The target is the ubiquitin-like modifier HUB1 from Saccharomycetales.

Target sequence: MIEVLVSDRMGQRVIVKCLPEDTVHDFKQVLAAQLKMDVSKISVSRGKNVLRDHITLDDYEIHNGTNLELYYL

Starting nanobody, numbered sequentially along the chain: QVQLQESGGGLVQAGGSLRLSCAASGYIYRIFATGWYRQAPGKEREFVAAIYSDGDILYADSVKGRFTISRDNAKNTVYLQMNSLKPEDTAVYYCAALVRLPVYRLYWGQGTQVTVSS

A model of the two together, with the target as the first chain:
């Protein structure tokens, strides 16, 4: 289990408890549900790079305590 | 650990109605949210509606005012009432449950076909 920190531009922060083998697709579904939002209305980035759905968190080298950026579409 | 059984799909004329059911069984005490997604051929699976354990409800913009999600806690069943159906609503509809364990896990049902003829 890892904890990934997701922040928006307003400074709101959400912690997602997940597994390194989760895909970005699965991670975004969980995140959207925690936010009570339609997943099609969010995007997750690391720096300038929007994360692609089929790649795992581990393949992106996302580890416990990694910060990701949330953008509202 | 959580099993979801959808039912209620079928063929219906445009403008008609269907009611989908999603019965949950197994380790259901940690369900945080139950919702509906749909996937049309050649398209990505898209969110339709969700009902949260605290009673909050969310709809996709494309279904607001036409679809109603509800829950019967005695039967551990979530319903999707679909009114004013359009051919664009044709898809396989999936029930999904978000279970809060040490991590969140998303469990999926098998899907039920909804076909709306013009």

All structures and effects on binding are computational predictions, not measurements.

The first mutant combines D54Y in CDR2 with L98K in CDR3, and its predicted binding is, in short, far worse. In the starting design, D54 forms a salt bridge with target K36, and L98 rests against V30 and A33 of the target helix. The mutant cannot be placed reliably. Losing a charge pair or burying a lysine could each be responsible.

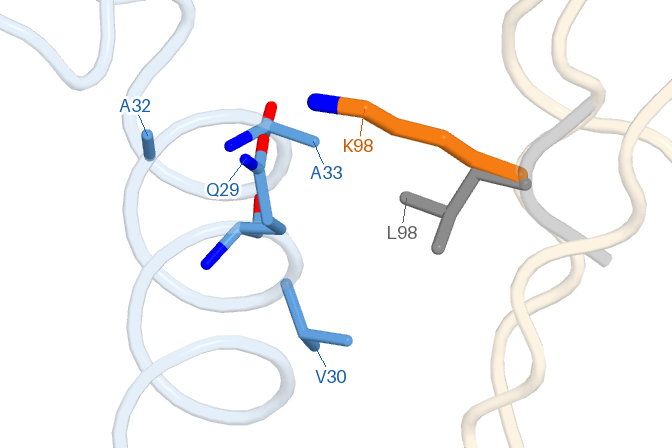
L98K laid onto the earlier design's pose near target Q29, V30, A32 and A33, with the old side chain gray, the new one orange and target residues blue. Dashes in these pictures mark polar contacts in a single prediction; the text follows the consensus of the predictions, so the two can differ.

F32V, in CDR1, registers as about level in predicted affinity. F32 only grazes target A33 and K36, and valine makes no consistent contact, so there seems little to lose. The starting design is retained.

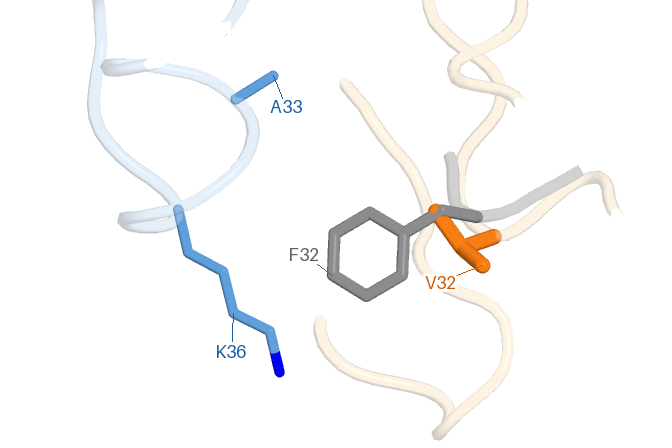
F32V beside target A33 and K36.

In the mutant carrying Y52L in CDR2 and Y104H in CDR3, the modelled interaction is greatly weakened. Y52 normally lies against target K36, and Y104 against target V30 and Q34. No dependable binding arrangement emerges, perhaps because the smaller side chains cover less surface, but their effects cannot be separated.

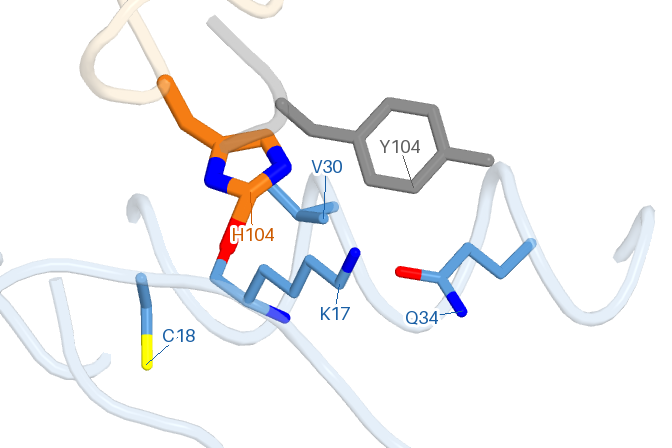
Y104H with target K17, C18, V30 and Q34.

With L98V, predicted affinity rises, making this the best design so far. Valine keeps the contact with target A33 but gives up V30. Binder F32 and Y52 now also pack against A33, and binder L106 reaches target D26, suggesting that neighboring side chains settle closer to the target.

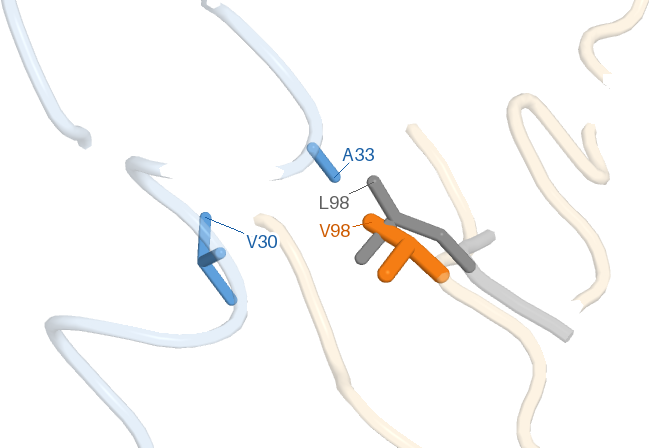
L98V beside target V30 and A33.

For D54Y alone, added to the L98V design, computed affinity declines sharply, and the binder's placement is uncertain. Tyrosine cannot reproduce the salt bridge to target K36, which is a likely cause. The mutation is thus damaging even without L98K.

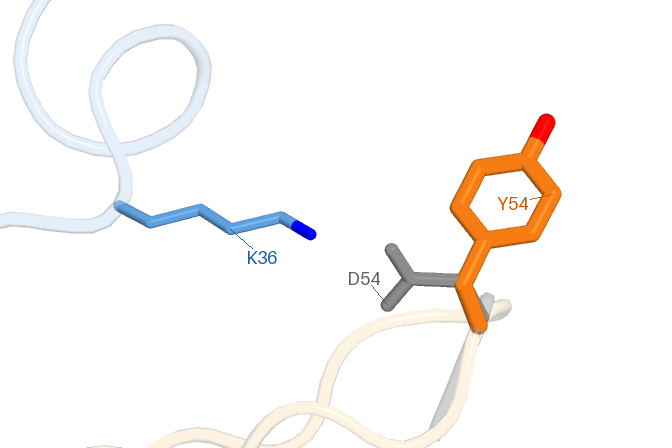
D54Y laid onto the earlier design's pose near target K36.

The predicted verdict on D54Q is far worse binding. Glutamine still reaches target K36, but a hydrogen bond replaces the salt bridge. Together with the tyrosine result, this suggests that position 54 needs a negative charge and that polarity alone is insufficient.

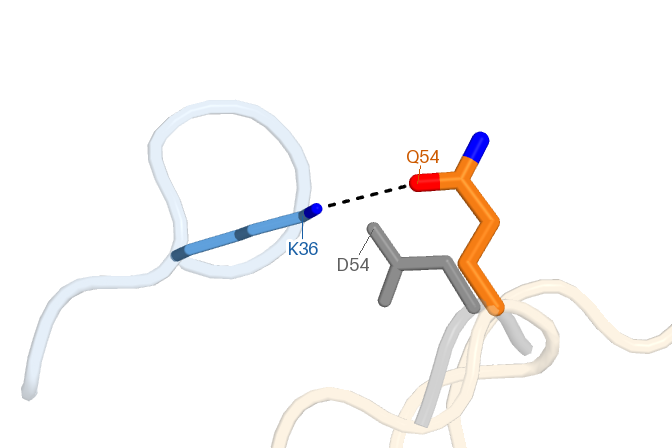
D54Q beside target K36.

Y52E with Y104N registers a steep drop in predicted affinity. In the best design so far, Y52 contacts target A33 and K36, while Y104 lies against target V30 and Q34 and forms a backbone-to-backbone hydrogen bond with target K17. The mutant has no reliable placement. Small polar groups probably replace aromatic packing poorly, though neither mutation is isolated.

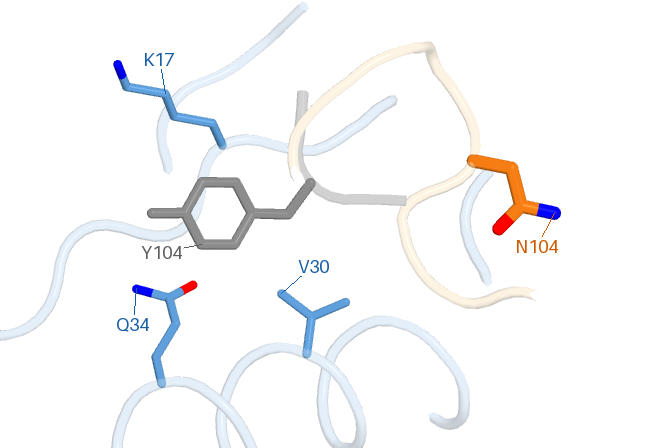
Y104N laid onto the earlier design's pose near target K17, V30 and Q34.

In the Y104F mutant, the modelled interaction is roughly preserved. The ring still meets target V30 and Q34, although the backbone hydrogen bond to target K17 is no longer seen. The hydroxyl therefore appears dispensable, but removing it brings no clear gain, and Y104 stays.

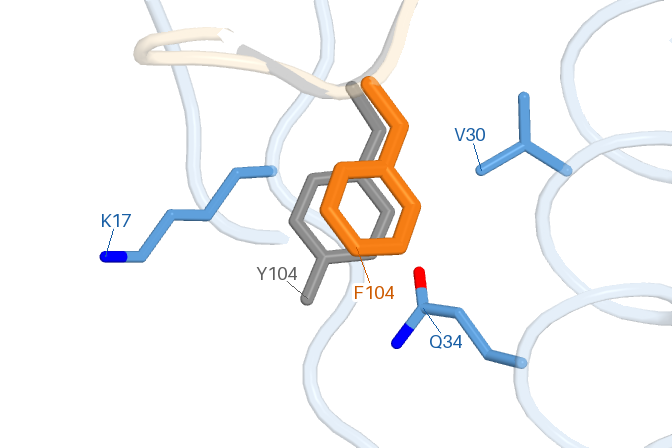
Y104F with target K17, V30 and Q34.

With R100E and P102E, both in CDR3, expected affinity rises, and both are carried forward. The contacts do not explain why: position 100 has no stable partner before or after, and position 102 only brushes target M1 and K17 in either form. A more negative loop might suit the nearby lysine at long range, but this is conjecture.

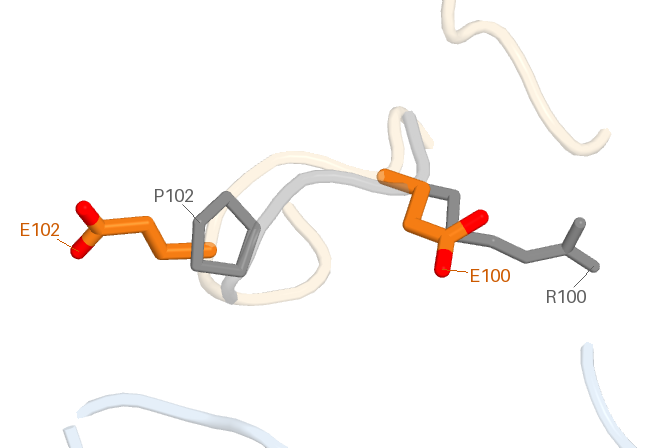
R100E and P102E, with no target residue close enough to be drawn.

For L106F, in CDR3, predicted affinity declines, so leucine is retained. L106 touches target D26 and Q29, whereas phenylalanine lies along Q29, V30 and A33 of the target helix. Binder framework residue Y37 loses its packing against Q29, so the larger ring may disturb its surroundings in this background.

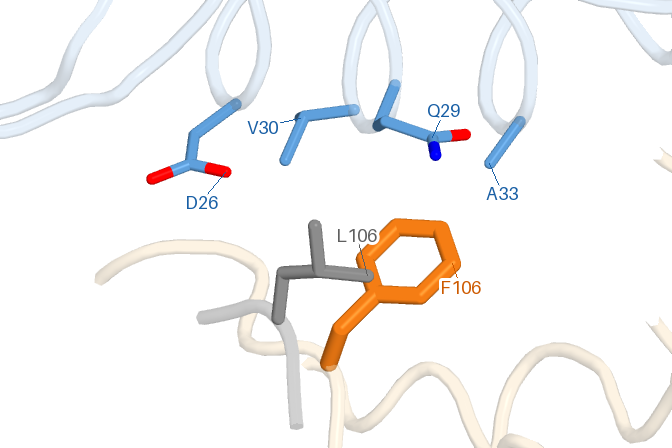
L106F with target D26, Q29, V30 and A33.

L58Y, in CDR2, is best summed up as far worse for predicted binding. Leucine makes a hydrophobic contact with target M37, but tyrosine sits against target K36 instead, and binder F32 loses contact with target Q34. The site beside the methionine seems to suit an aliphatic side chain better than a bulky ring.

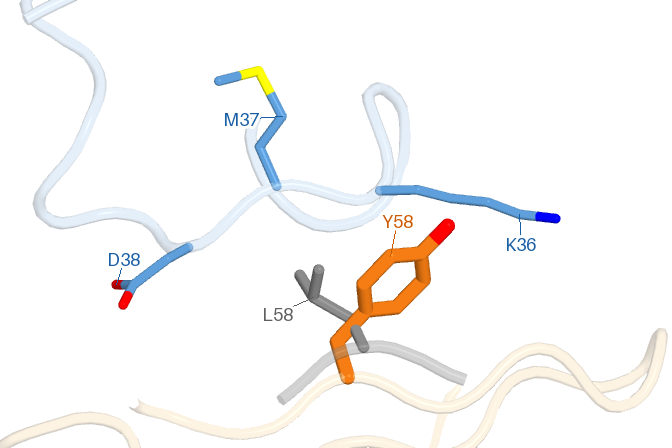
L58Y with target K36, M37 and D38.

Y52K sends computed affinity sharply down and leaves no trustworthy model of the complex. It removes the ring that covers target A33 and K36 and introduces a positive charge near that lysine. Lost packing would fit all the replacements tried at position 52, with repulsion a possible further cost here.

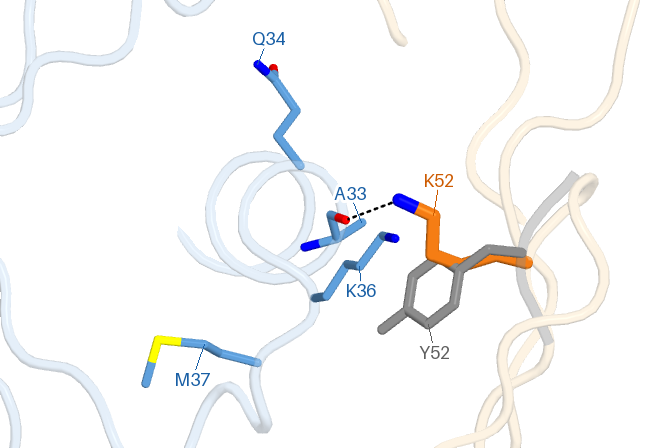
Y52K with target A33, Q34, K36 and M37.

In the V98Y mutant, the modelled interaction is strengthened, and it becomes the best design so far. Valine contacts only target A33, while tyrosine also reaches Q34. Binder Y52 gains a hydrogen bond to the A33 backbone, and binder Y104 gains packing against V16 and K17 of the target strand. These gains apparently outweigh the loss of binder F32's contacts with A33 and Q34 and binder Y37's hydrogen bond to target Q29. Since both shrinking and enlarging position 98 have helped, its influence on neighbors may matter more than size alone.

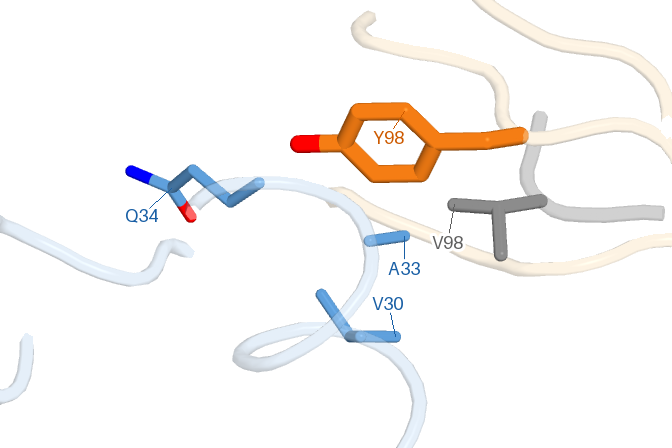
V98Y with target V30, A33 and Q34.

With Y98W and Y104W together, predicted affinity falls steeply. W98 keeps target A33 and hydrogen-bonds to the backbone of target Q29, but loses Q34. W104 keeps target Q34 and the backbone bond to K17, but trades packing against target V16 and K17 for V30. Binder F32 and Y37 also regain helix contacts. The larger rings may fit poorly despite these gains, though neither can be singled out.

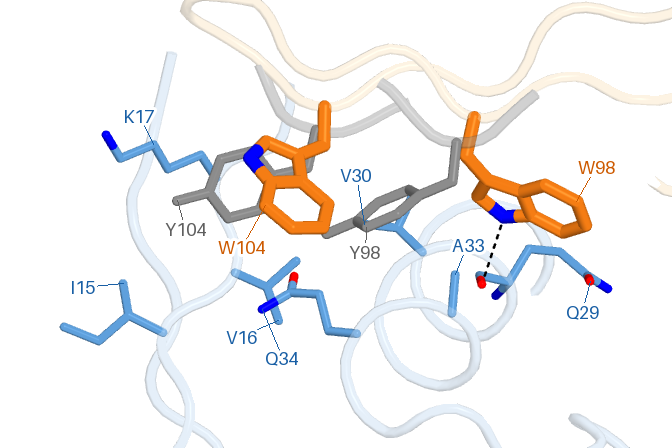
Y98W and Y104W with target I15, V16, K17, Q29, V30, A33 and Q34.

For the CDR3 pair L101G and L106F, computed affinity improves, and both are kept. L101 only skims target K17, and glycine has no lasting contact. F106 extends leucine's contact with target Q29 to V30 and A33, and binder Y98 and Y104 both gain V30. In exchange, binder Y52 loses packing against A33, and binder R105 loses a salt bridge to target D22. Because L106F alone is unfavorable in the earlier V98 design, the difference may come from Y98, from glycine's flexibility, or from both.

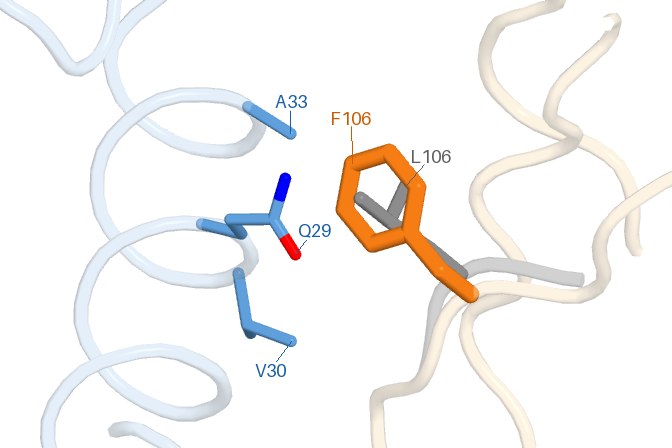
L106F with target Q29, V30 and A33.

For D54V with L58M, the prediction is simply far worse binding, with no reliable placement. Valine cannot form the salt bridge to target K36, which may be explanation enough given the other D54 mutants. Whether methionine could replace L58 against target M37 remains unresolved.

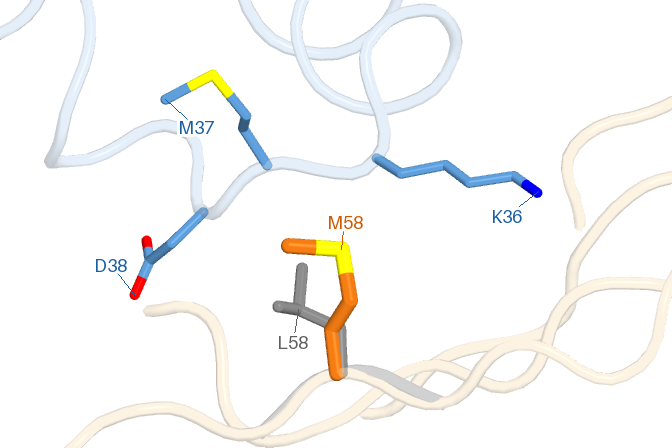
L58M laid onto the earlier design's pose near target K36, M37 and D38.

The best design overall carries L98Y, R100E, L101G, P102E and L106F. It is predicted to bind far better than the starting nanobody, and its interface is modelled with confidence.

Final sequence: QVQLQESGGGLVQAGGSLRLSCAASGYIYRIFATGWYRQAPGKEREFVAAIYSDGDILYADSVKGRFTISRDNAKNTVYLQMNSLKPEDTAVYYCAAYVEGEVYRFYWGQGTQVTVSS

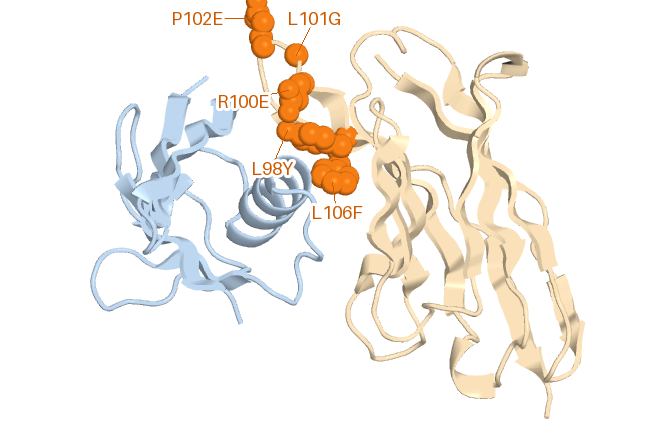
The whole final complex, with the target pale blue, the binder pale orange and side chains that differ from the start as orange spheres.

The predictions favor a binder that meets the target loop around K36 with negative charge and close packing. Binder D54 and D56 form salt bridges with that lysine, and aromatic Y52 lies against it. Aliphatic L58 covers target M37, while the untested framework residues F47 and D61 meet target D38 and K41, respectively.

On the target helix and adjacent strand, the predictions favor aromatic and hydrophobic side chains. Binder Y98 and F106 cover target V30 and A33, binder W108 meets target Q29, and binder V103 lies against target M1, C18 and L19. Binder Y104 spans strand and helix, with phenylalanine tolerated there in an earlier design. Glutamates at binder positions 100 and 102 are favored as a pair, and F106 is supported only alongside Y98 and G101. The changes to avoid in the binder are neutralizing D54, removing the ring at 52, placing tyrosine at 58 and installing tryptophan at both 98 and 104. Lysine at 98 and smaller polar residues at 104 are also suspect, although they appear only in double mutants.